The target is a bacterial DUF1905 domain-containing protein.

Target sequence: MFEADLVRWPGESAWVFAPVPAEHAPERAGAFGRVPVTATVDGTRWATSVWRDKEAGWLLAVPKRIRAGKDHGDVVRVEVEVDPSRLGT

Starting nanobody, numbered sequentially rather than by an antibody scheme: QVQLAESGGGLVQPGGSLRLSCSASGGFDNLIMNGWYRQAPGKQRELVASIFSMINTTTNYADSVKGRFTISRDNVEKRVYLEMNNLKPEDTAVYYCNAVDAIGAYWGQGTQVTVSS

A model of the two together, with the target as the first chain:
Amino acid sequence: MFEADLVRWPGESAWVFAPVPAEHAPERAGAFGRVPVTATVDGTRWATSVWRDKEAGWLLAVPKRIRAGKDHGDVVRVEVEVDPSRLGT
Amino acid sequence: QVQLAESGGGLVQPGGSLRLSCSASGGFDNLIMNGWYRQAPGKQRELVASIFSMINTTTNYADSVKGRFTISRDNVEKRVYLEMNNLKPEDTAVYYCNAVDAIGAYWGQGTQVTVSS
């Protein structure tokens, strides 16, 4: 469990991210910097992935339906658990 | 559920070029990562190229295709492309597009590329 400030990065993407601290992130990324996880944000659990960005570190994209009106600068409570059943997909 | 469709495969001479295209049946704007894989007869499916479009666009290529293949994403046409130049007989395979959104991963049905004299 950790708290994250949601970030909307400048650029062409409409995504809002929760940065994942290294101590709560996977130890290694997959071939594409992707690790499948089960994420929980503010109590809502879903299957997704975390992504390793060279500059921003580990990121969890938080869909609009999950963040329930929260946006850039809002705080969410996050859990991330690697999903071994989806590794190598 | 996203469905992917490939096009642009065919028969080409060594040294030739092809452009593969991949489209999605909705949800294109939600796709975070797109890729192309290939499978030749009797071989395992292998990654060819990927494009990651979360914060910045980042590309990755198999060593065997670096400098010859280019993956790109066109948000206006809502397509992902694989430009294949200087094609060689060893590039002969079925090419599959792949995509990942925040929820799941999706695969196309494949398009045949044959490089032969």

All structures and outcomes here are computed predictions, untested by experiment.

## Variant 1: position 103

Q: What happens on changing the binder's isoleucine 103 to alanine, in CDR3?

A: Predicted affinity falls. Ile103 only grazes the target's Ala47, Thr48 and Arg65, yet with alanine the binder has no reliable placement. Such light contacts do not explain the loss.

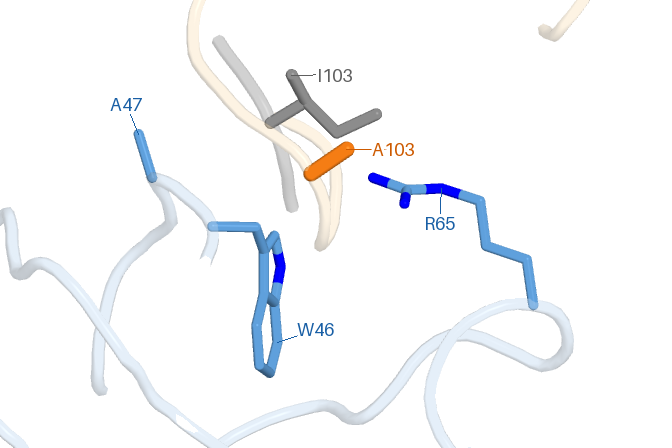
Isoleucine 103 (old, gray) to alanine (new, orange), beside target Trp46, Ala47 and Arg65 (blue). Each close-up shows one of several predicted models, with close polar atoms joined by dashes; some don't hold up in repeat predictions, and the text doesn't count them.

## Variant 2: position 102

Q: What about its neighbor, alanine 102 to tyrosine?

A: The calculation disfavors it. Ala102 rests against target Trp15 and Pro63 and makes a backbone hydrogen bond to Thr48. The tyrosine variant cannot be placed with confidence; a rigid ring may be too bulky here.

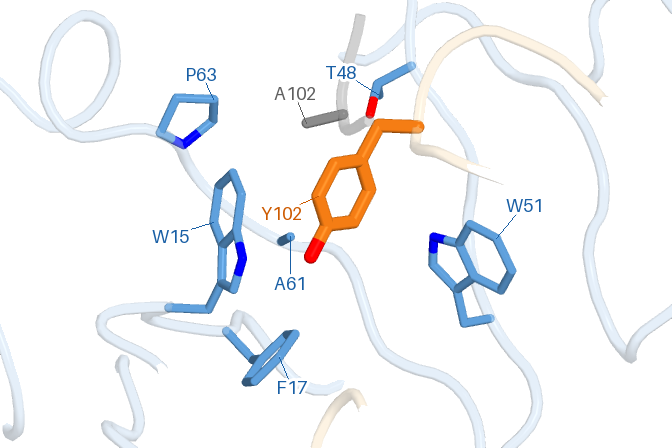
Alanine 102 to tyrosine, near target Trp15, Thr48, Trp51 and Pro63.

## Variant 3: position 55

Q: In CDR2, how does isoleucine 55 to threonine fare?

A: The modelled interaction gets weaker. Ile55 lies against target Trp9, Asp53 and Leu59, a largely greasy patch that probably suits a hydroxyl group poorly. No dependable pose emerges with threonine.

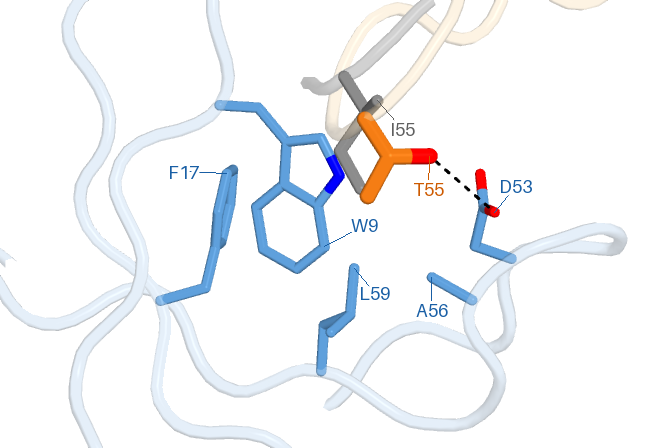
Isoleucine 55 to threonine, near target Trp9, Asp53 and Leu59.

## Variant 4: position 103

Q: What does a charge do in CDR3, with isoleucine 103 to lysine?

A: Predicted affinity decreases. Lysine brings positive charge to a position that brushes the target's Arg65, so repulsion is plausible, though the pose is too uncertain to show it.

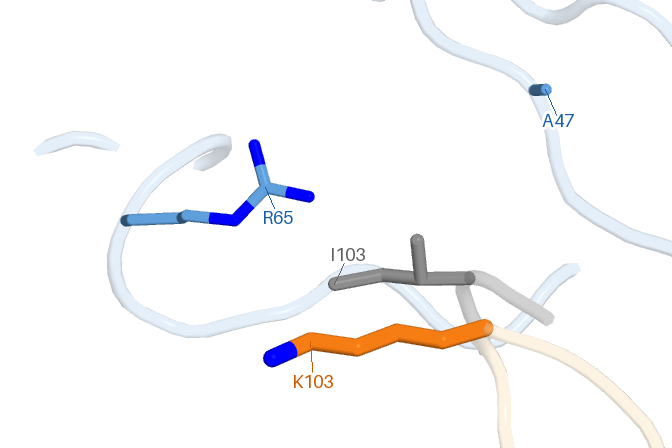
Isoleucine 103 to lysine, beside target Ala47 and Arg65.

## Variant 5: positions 54, 100 and 102

Q: Suppose we combine methionine 54 to phenylalanine in CDR2 with valine 100 to tyrosine and alanine 102 to isoleucine in CDR3?

A: The combination is disfavored by the calculation. The original residues touch target Phe17 and Trp51 (Met54), Arg34 and Trp51 (Val100), and Trp15 and Pro63 (Ala102). Enlarging them all may crowd this aromatic surface, but the pose is unresolved and no single replacement can be blamed.

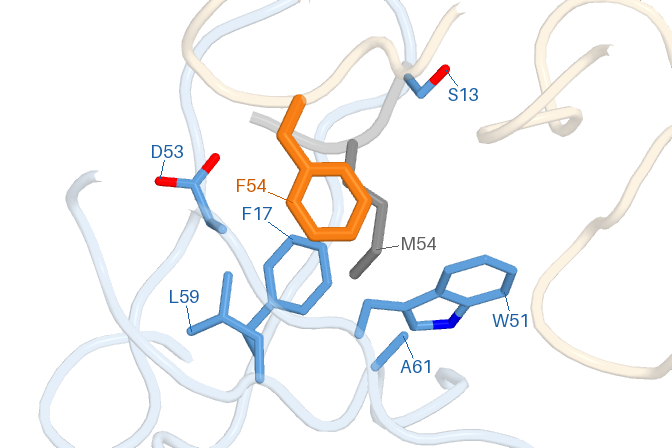
Methionine 54 to phenylalanine, near target Ser13, Phe17 and Trp51.

## Variant 6: position 53

Q: Does serine 53 to isoleucine, in CDR2, make a difference?

A: Predicted affinity is about unchanged, and the starting design remains the running best. Ser53 hardly reaches the target's Ser13, so there may be little to lose. Where isoleucine would sit is uncertain.

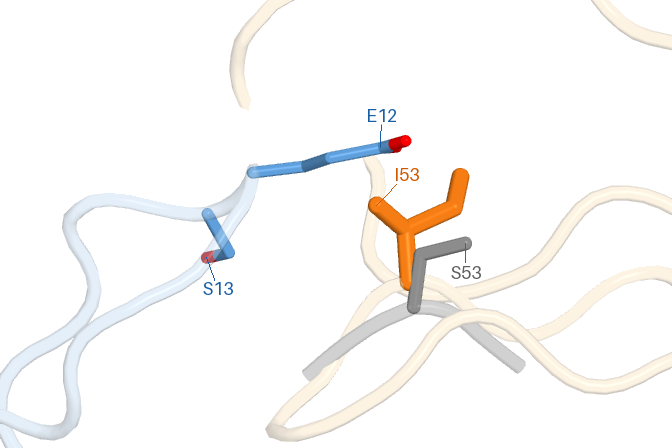
Serine 53 to isoleucine, beside target Glu12 and Ser13.

## Variant 7: position 105

Q: And alanine 105 to proline, late in CDR3?

A: The modelled interaction stays much the same, and proline is not kept. Ala105 has no lasting contact with the target. Proline restricts the backbone, but without a trustworthy pose its structural effect is unknown.

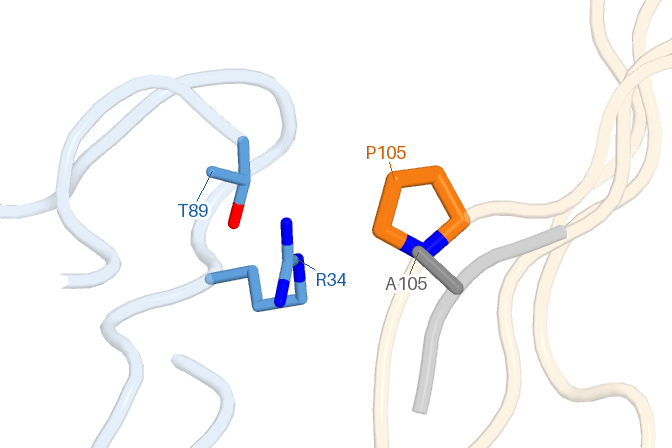
Alanine 105 to proline, with target Arg34 and Thr89.

## Variant 8: position 55

Q: How does CDR2 respond to isoleucine 55 to histidine?

A: Predicted affinity falls, with no settled pose. Like threonine, histidine is more polar than isoleucine, suggesting that the patch around target Trp9 and Leu59 prefers hydrocarbon, despite Asp53 nearby.

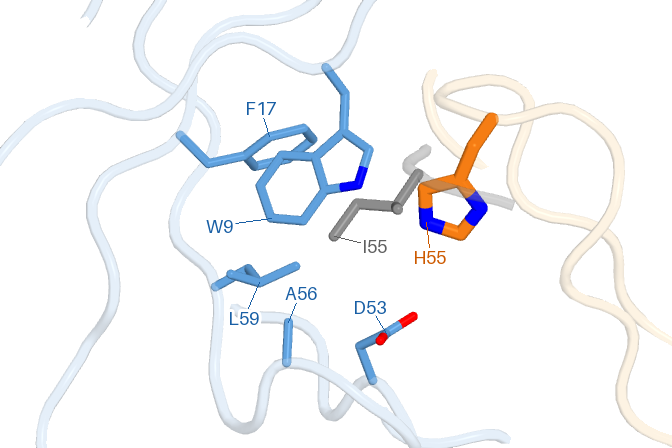
Isoleucine 55 to histidine, near target Trp9, Asp53 and Leu59.

## Variant 9: positions 54, 56 and 104

Q: What follows from methionine 54 to leucine and asparagine 56 to arginine in CDR2, plus glycine 104 to tyrosine in CDR3?

A: Predicted affinity rises, making this the running best. Leu54 keeps methionine's packing against target Phe17 and Trp51 and its backbone hydrogen bond to Ser13. Two previously idle positions now engage: Arg56 forms salt bridges with the target's acidic Asp53 and Glu55, and Tyr104 leans on its Arg86. Either addition could help, but this variant cannot divide the credit.

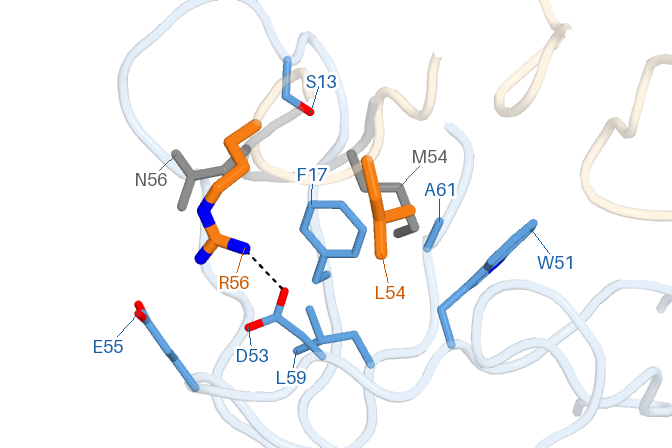
Methionine 54 to leucine and asparagine 56 to arginine, near target Phe17, Trp51, Asp53 and Glu55.

## Variant 10: position 102

Q: On this new background, what does alanine 102 to leucine do?

A: The modelled interaction gets stronger, and leucine is carried forward. In the running best, Ala102 hydrogen-bonds through its backbone to target Ser49. Leu102 preserves that pairing and adds packing against Trp15, Trp51 and Ala61. It probably fills a hydrophobic hollow better than tyrosine's ring or isoleucine's early branch, although both were tried on the starting design, and isoleucine never alone.

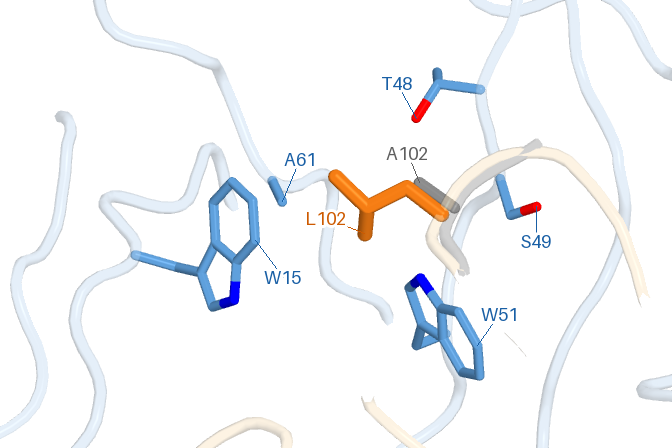
Alanine 102 to leucine, among target Trp15, Ser49, Trp51 and Ala61.

## Variant 11: position 103

Q: Next door, what comes of isoleucine 103 to valine?

A: Predicted affinity increases, and valine joins the running best. Both residues make backbone hydrogen bonds to target Arg34 and Arg86 and pack against Ala47, so the contacts do not explain the gain. Given alanine and lysine earlier, a compact, branched side chain may suit this position best.

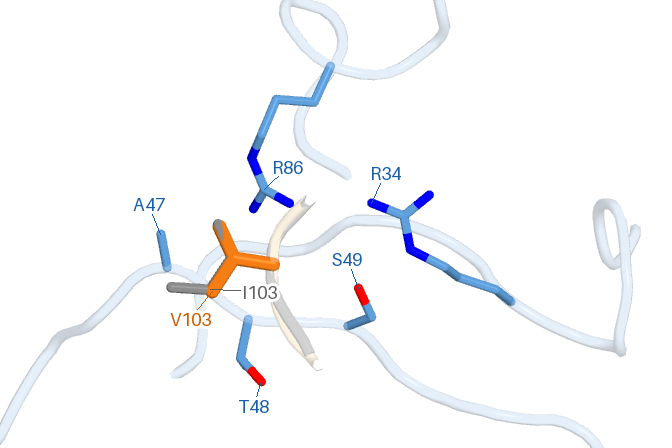
Isoleucine 103 to valine, near target Arg34, Ala47 and Arg86.

## Variant 12: positions 53, 54 and 56

Q: What if CDR2 takes serine 53 to methionine, leucine 54 to tryptophan and arginine 56 to tyrosine together?

A: Predicted affinity falls sharply, and the binder's placement becomes unreliable. Ser53 has no steady contact to lose, but tryptophan may overfill Leu54's place against target Phe17 and Trp51, and tyrosine cannot reproduce Arg56's salt bridges to Asp53 and Glu55. Their separate costs are unknown.

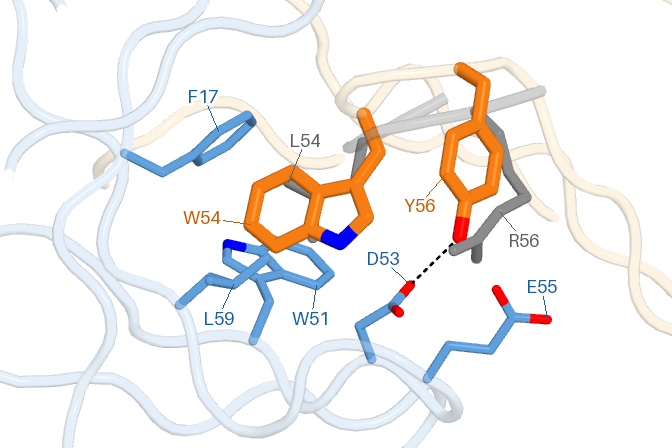
Leucine 54 to tryptophan and arginine 56 to tyrosine, near target Phe17, Trp51, Asp53 and Glu55.

## Variant 13: position 32

Q: In CDR1, how much does isoleucine 32 to valine matter?

A: The calculation strongly disfavors it. The binder's Ile32 spans target Trp15 and Trp51, whereas the shorter valine reaches only Trp51. Binder Phe52 also loses the target's Phe32. Leu54 picks up target Trp15 and Ile55 picks up Leu59, apparently without compensating. Isoleucine's extra carbon seems to hold this cluster together.

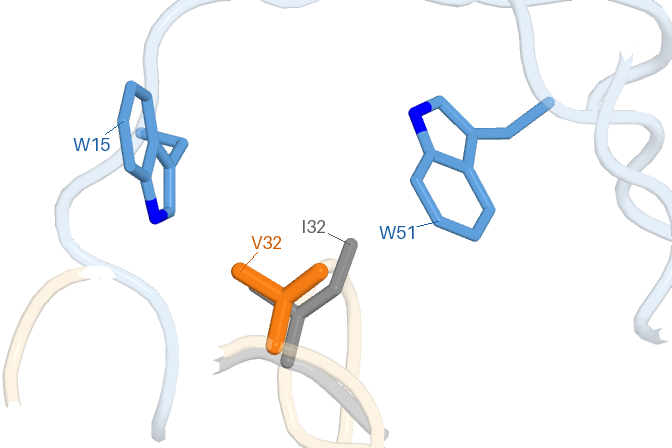
Isoleucine 32 to valine, beside target Trp15 and Trp51.

## Variant 14: position 33

Q: And the adjacent methionine 33 to valine?

A: Predicted affinity rises, giving a new running best. At this stage Met33 touches only the target's Phe32, while Val33 meets both Phe32 and Trp51. A short, less flexible side chain may nestle more readily between these rings.

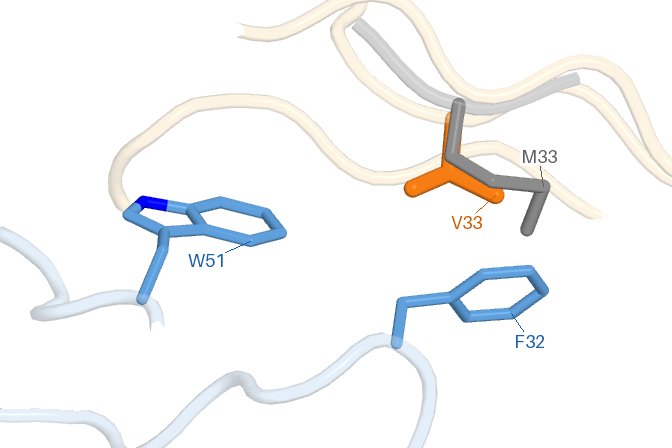
Methionine 33 to valine, beside target Phe32 and Trp51.

## Variant 15: positions 33, 103 and 104

Q: How do valine 33 to phenylalanine, valine 103 to tyrosine and tyrosine 104 to glutamate fare together?

A: The modelled interaction gets much weaker. Binder Phe33 keeps target Phe32 but loses Trp51, and binder Ser50 slips off Phe32. Tyr103 packs along target Trp46, Ala47 and Thr48 and hydrogen-bonds to Arg65, but the backbone bonds to Arg34 and Arg86 disappear. Glu104 gives up the packing on Arg86 and merely skims Arg34, despite their opposite charges. The losses seem to outweigh the new contacts, though no replacement is isolated.

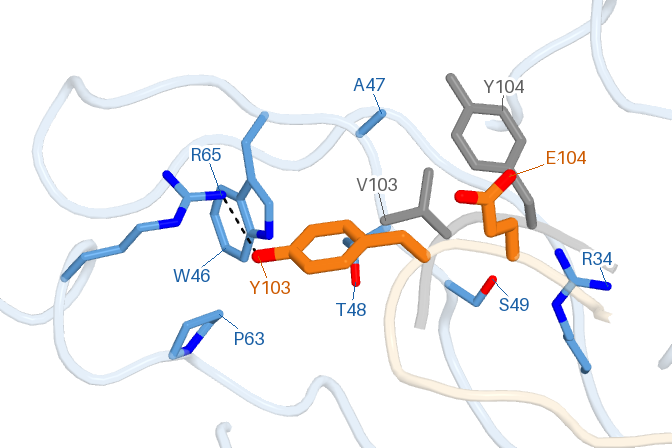
Valine 103 to tyrosine and tyrosine 104 to glutamate, near target Arg34, Trp46, Ala47 and Arg65.

## Variant 16: positions 33, 50 and 55

Q: Consider valine 33 to methionine with two CDR2 replacements, serine 50 to alanine and isoleucine 55 to histidine. What results?

A: Predicted affinity decreases steeply, and the pose shifts. Ala50 still touches target Phe32, but Met33 loses Trp51. His55 only brushes target Trp9 and Asp53, where isoleucine packed against these, Phe17 and Leu59.

Elsewhere, binder Ile32 leaves target Trp15, and Leu54 loses Ser13 and Phe17, while Val100 gains Trp51 and Leu102 gains Phe17 and a backbone bond to Trp51. Met33 and His55 each fared worse in single comparisons, so both probably contribute.

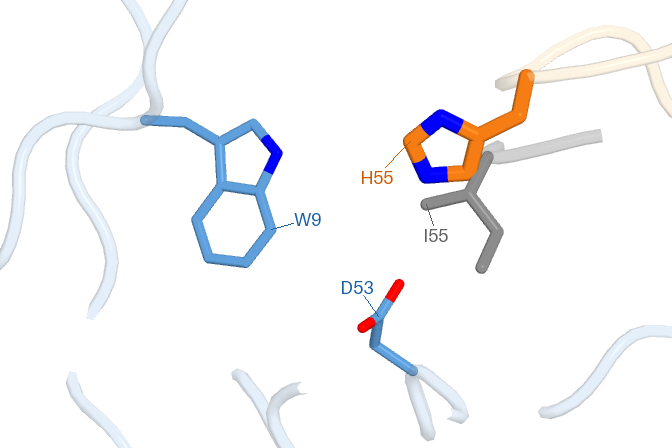
Isoleucine 55 to histidine beside target Trp9 and Asp53, with the old binder laid onto the new pose.

## Variant 17: position 56

Q: What is the effect of arginine 56 to glycine alone?

A: The modelled interaction weakens. The salt bridges to target Asp53 and Glu55 vanish, and glycine makes no steady contact. This supports a real role for arginine's charge, although glycine may also loosen the loop.

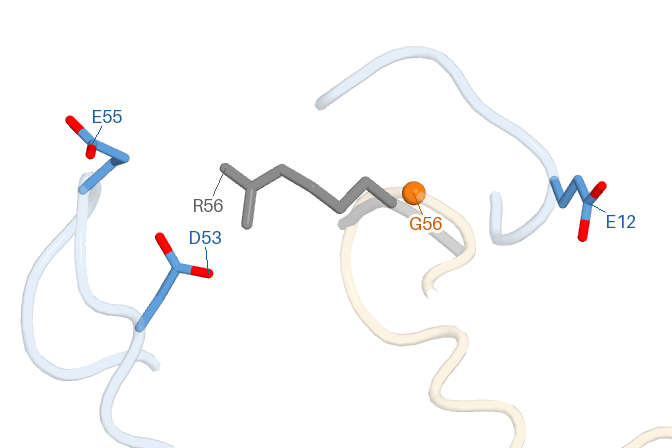
Arginine 56 to glycine, near target Glu12, Asp53 and Glu55.

## Variant 18: position 55

Q: What about isoleucine 55 to valine?

A: Predicted affinity holds roughly level, and isoleucine stays. Valine retains target Trp9, Phe17 and Asp53, losing only Leu59. Valine and threonine have similar shapes, so their differing outcomes suggest that hydrophobicity matters more than length, though their backgrounds differ.

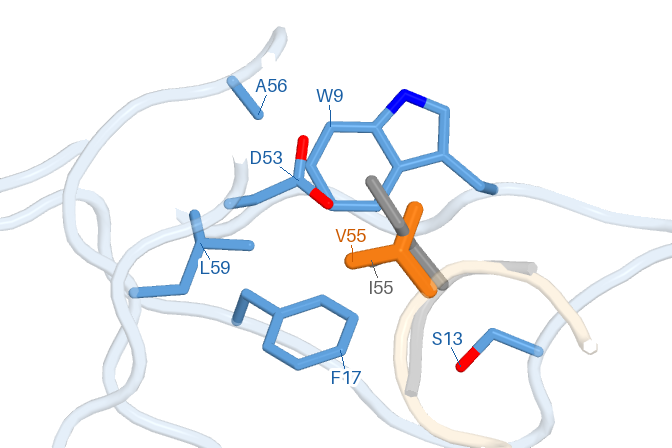
Isoleucine 55 to valine, near target Trp9, Phe17, Asp53 and Leu59.

## Variant 19: positions 52, 55 and 105

Q: What happens with phenylalanine 52 to aspartate in CDR2, alongside isoleucine 55 to valine and alanine 105 to proline?

A: The calculation disfavors the set. Binder Phe52 packs against target Phe32 and Trp51, whereas Asp52 scarcely meets Phe32. Val55 keeps target Trp9 and Phe17 and gains a backbone bond with Ser13, but loses Asp53 and Leu59. Pro105 settles on target Thr89, which alanine only grazed, and Val100 gains Phe32. Since the valine and proline replacements were each about neutral earlier, trading a ring for a charge is the likeliest cause.

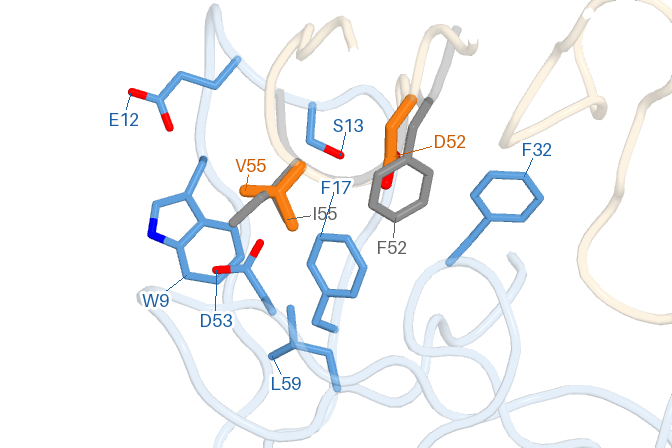
Isoleucine 55 to valine and phenylalanine 52 to aspartate, near target Trp9, Ser13, Phe17 and Phe32.

## What this target wants

The overall best is variant 14, carrying Val33, Leu54, Arg56, Leu102, Val103 and Tyr104. Its predicted affinity is far above the starting design's, and its interface is confidently modelled.

Final sequence: QVQLAESGGGLVQPGGSLRLSCSASGGFDNLIVNGWYRQAPGKQRELVASIFSLIRTTTNYADSVKGRFTISRDNVEKRVYLEMNNLKPEDTAVYYCNAVDLVYAYWGQGTQVTVSS

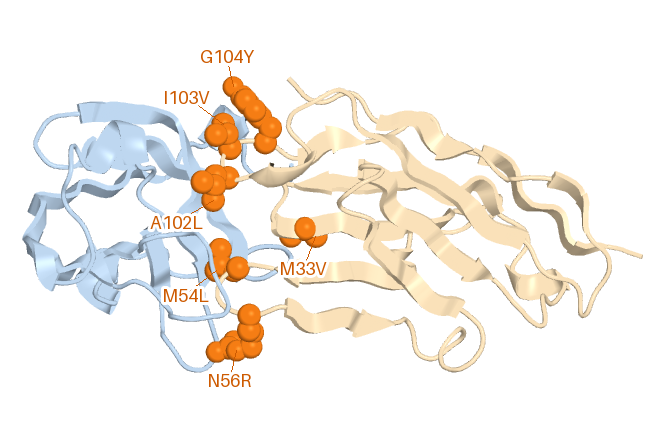
The final complex, with the target pale blue, the binder pale orange and side chains that differ from the start as orange spheres.

The predictions favor closely fitted hydrophobic side chains around the target's Trp51 and neighboring rings. On the binder, that means Ile32 reaching Trp15, a compact Val33 and aromatic Phe52 against Phe32, Leu54 against Phe17, and Leu102 filling the space by Trp15 and Ala61. Position 55 suits isoleucine or valine against the target's Trp9.

Around this core, they favor Arg56 facing the target's Asp53 and Glu55, and a CDR3 backbone that bonds to its Ser49, Arg34 and Arg86, with valine at 103. Tyr104 rests on target Arg86, though its own contribution is never isolated.

The calculations argue against shortening Ile32, polar residues at 55, tyrosine at 102, alanine or lysine at 103, and removing Arg56. Rings at 33, 54, 100 or 103, aspartate at 52 and glutamate at 104 appear only in disfavored combinations, so they warrant caution on weaker evidence.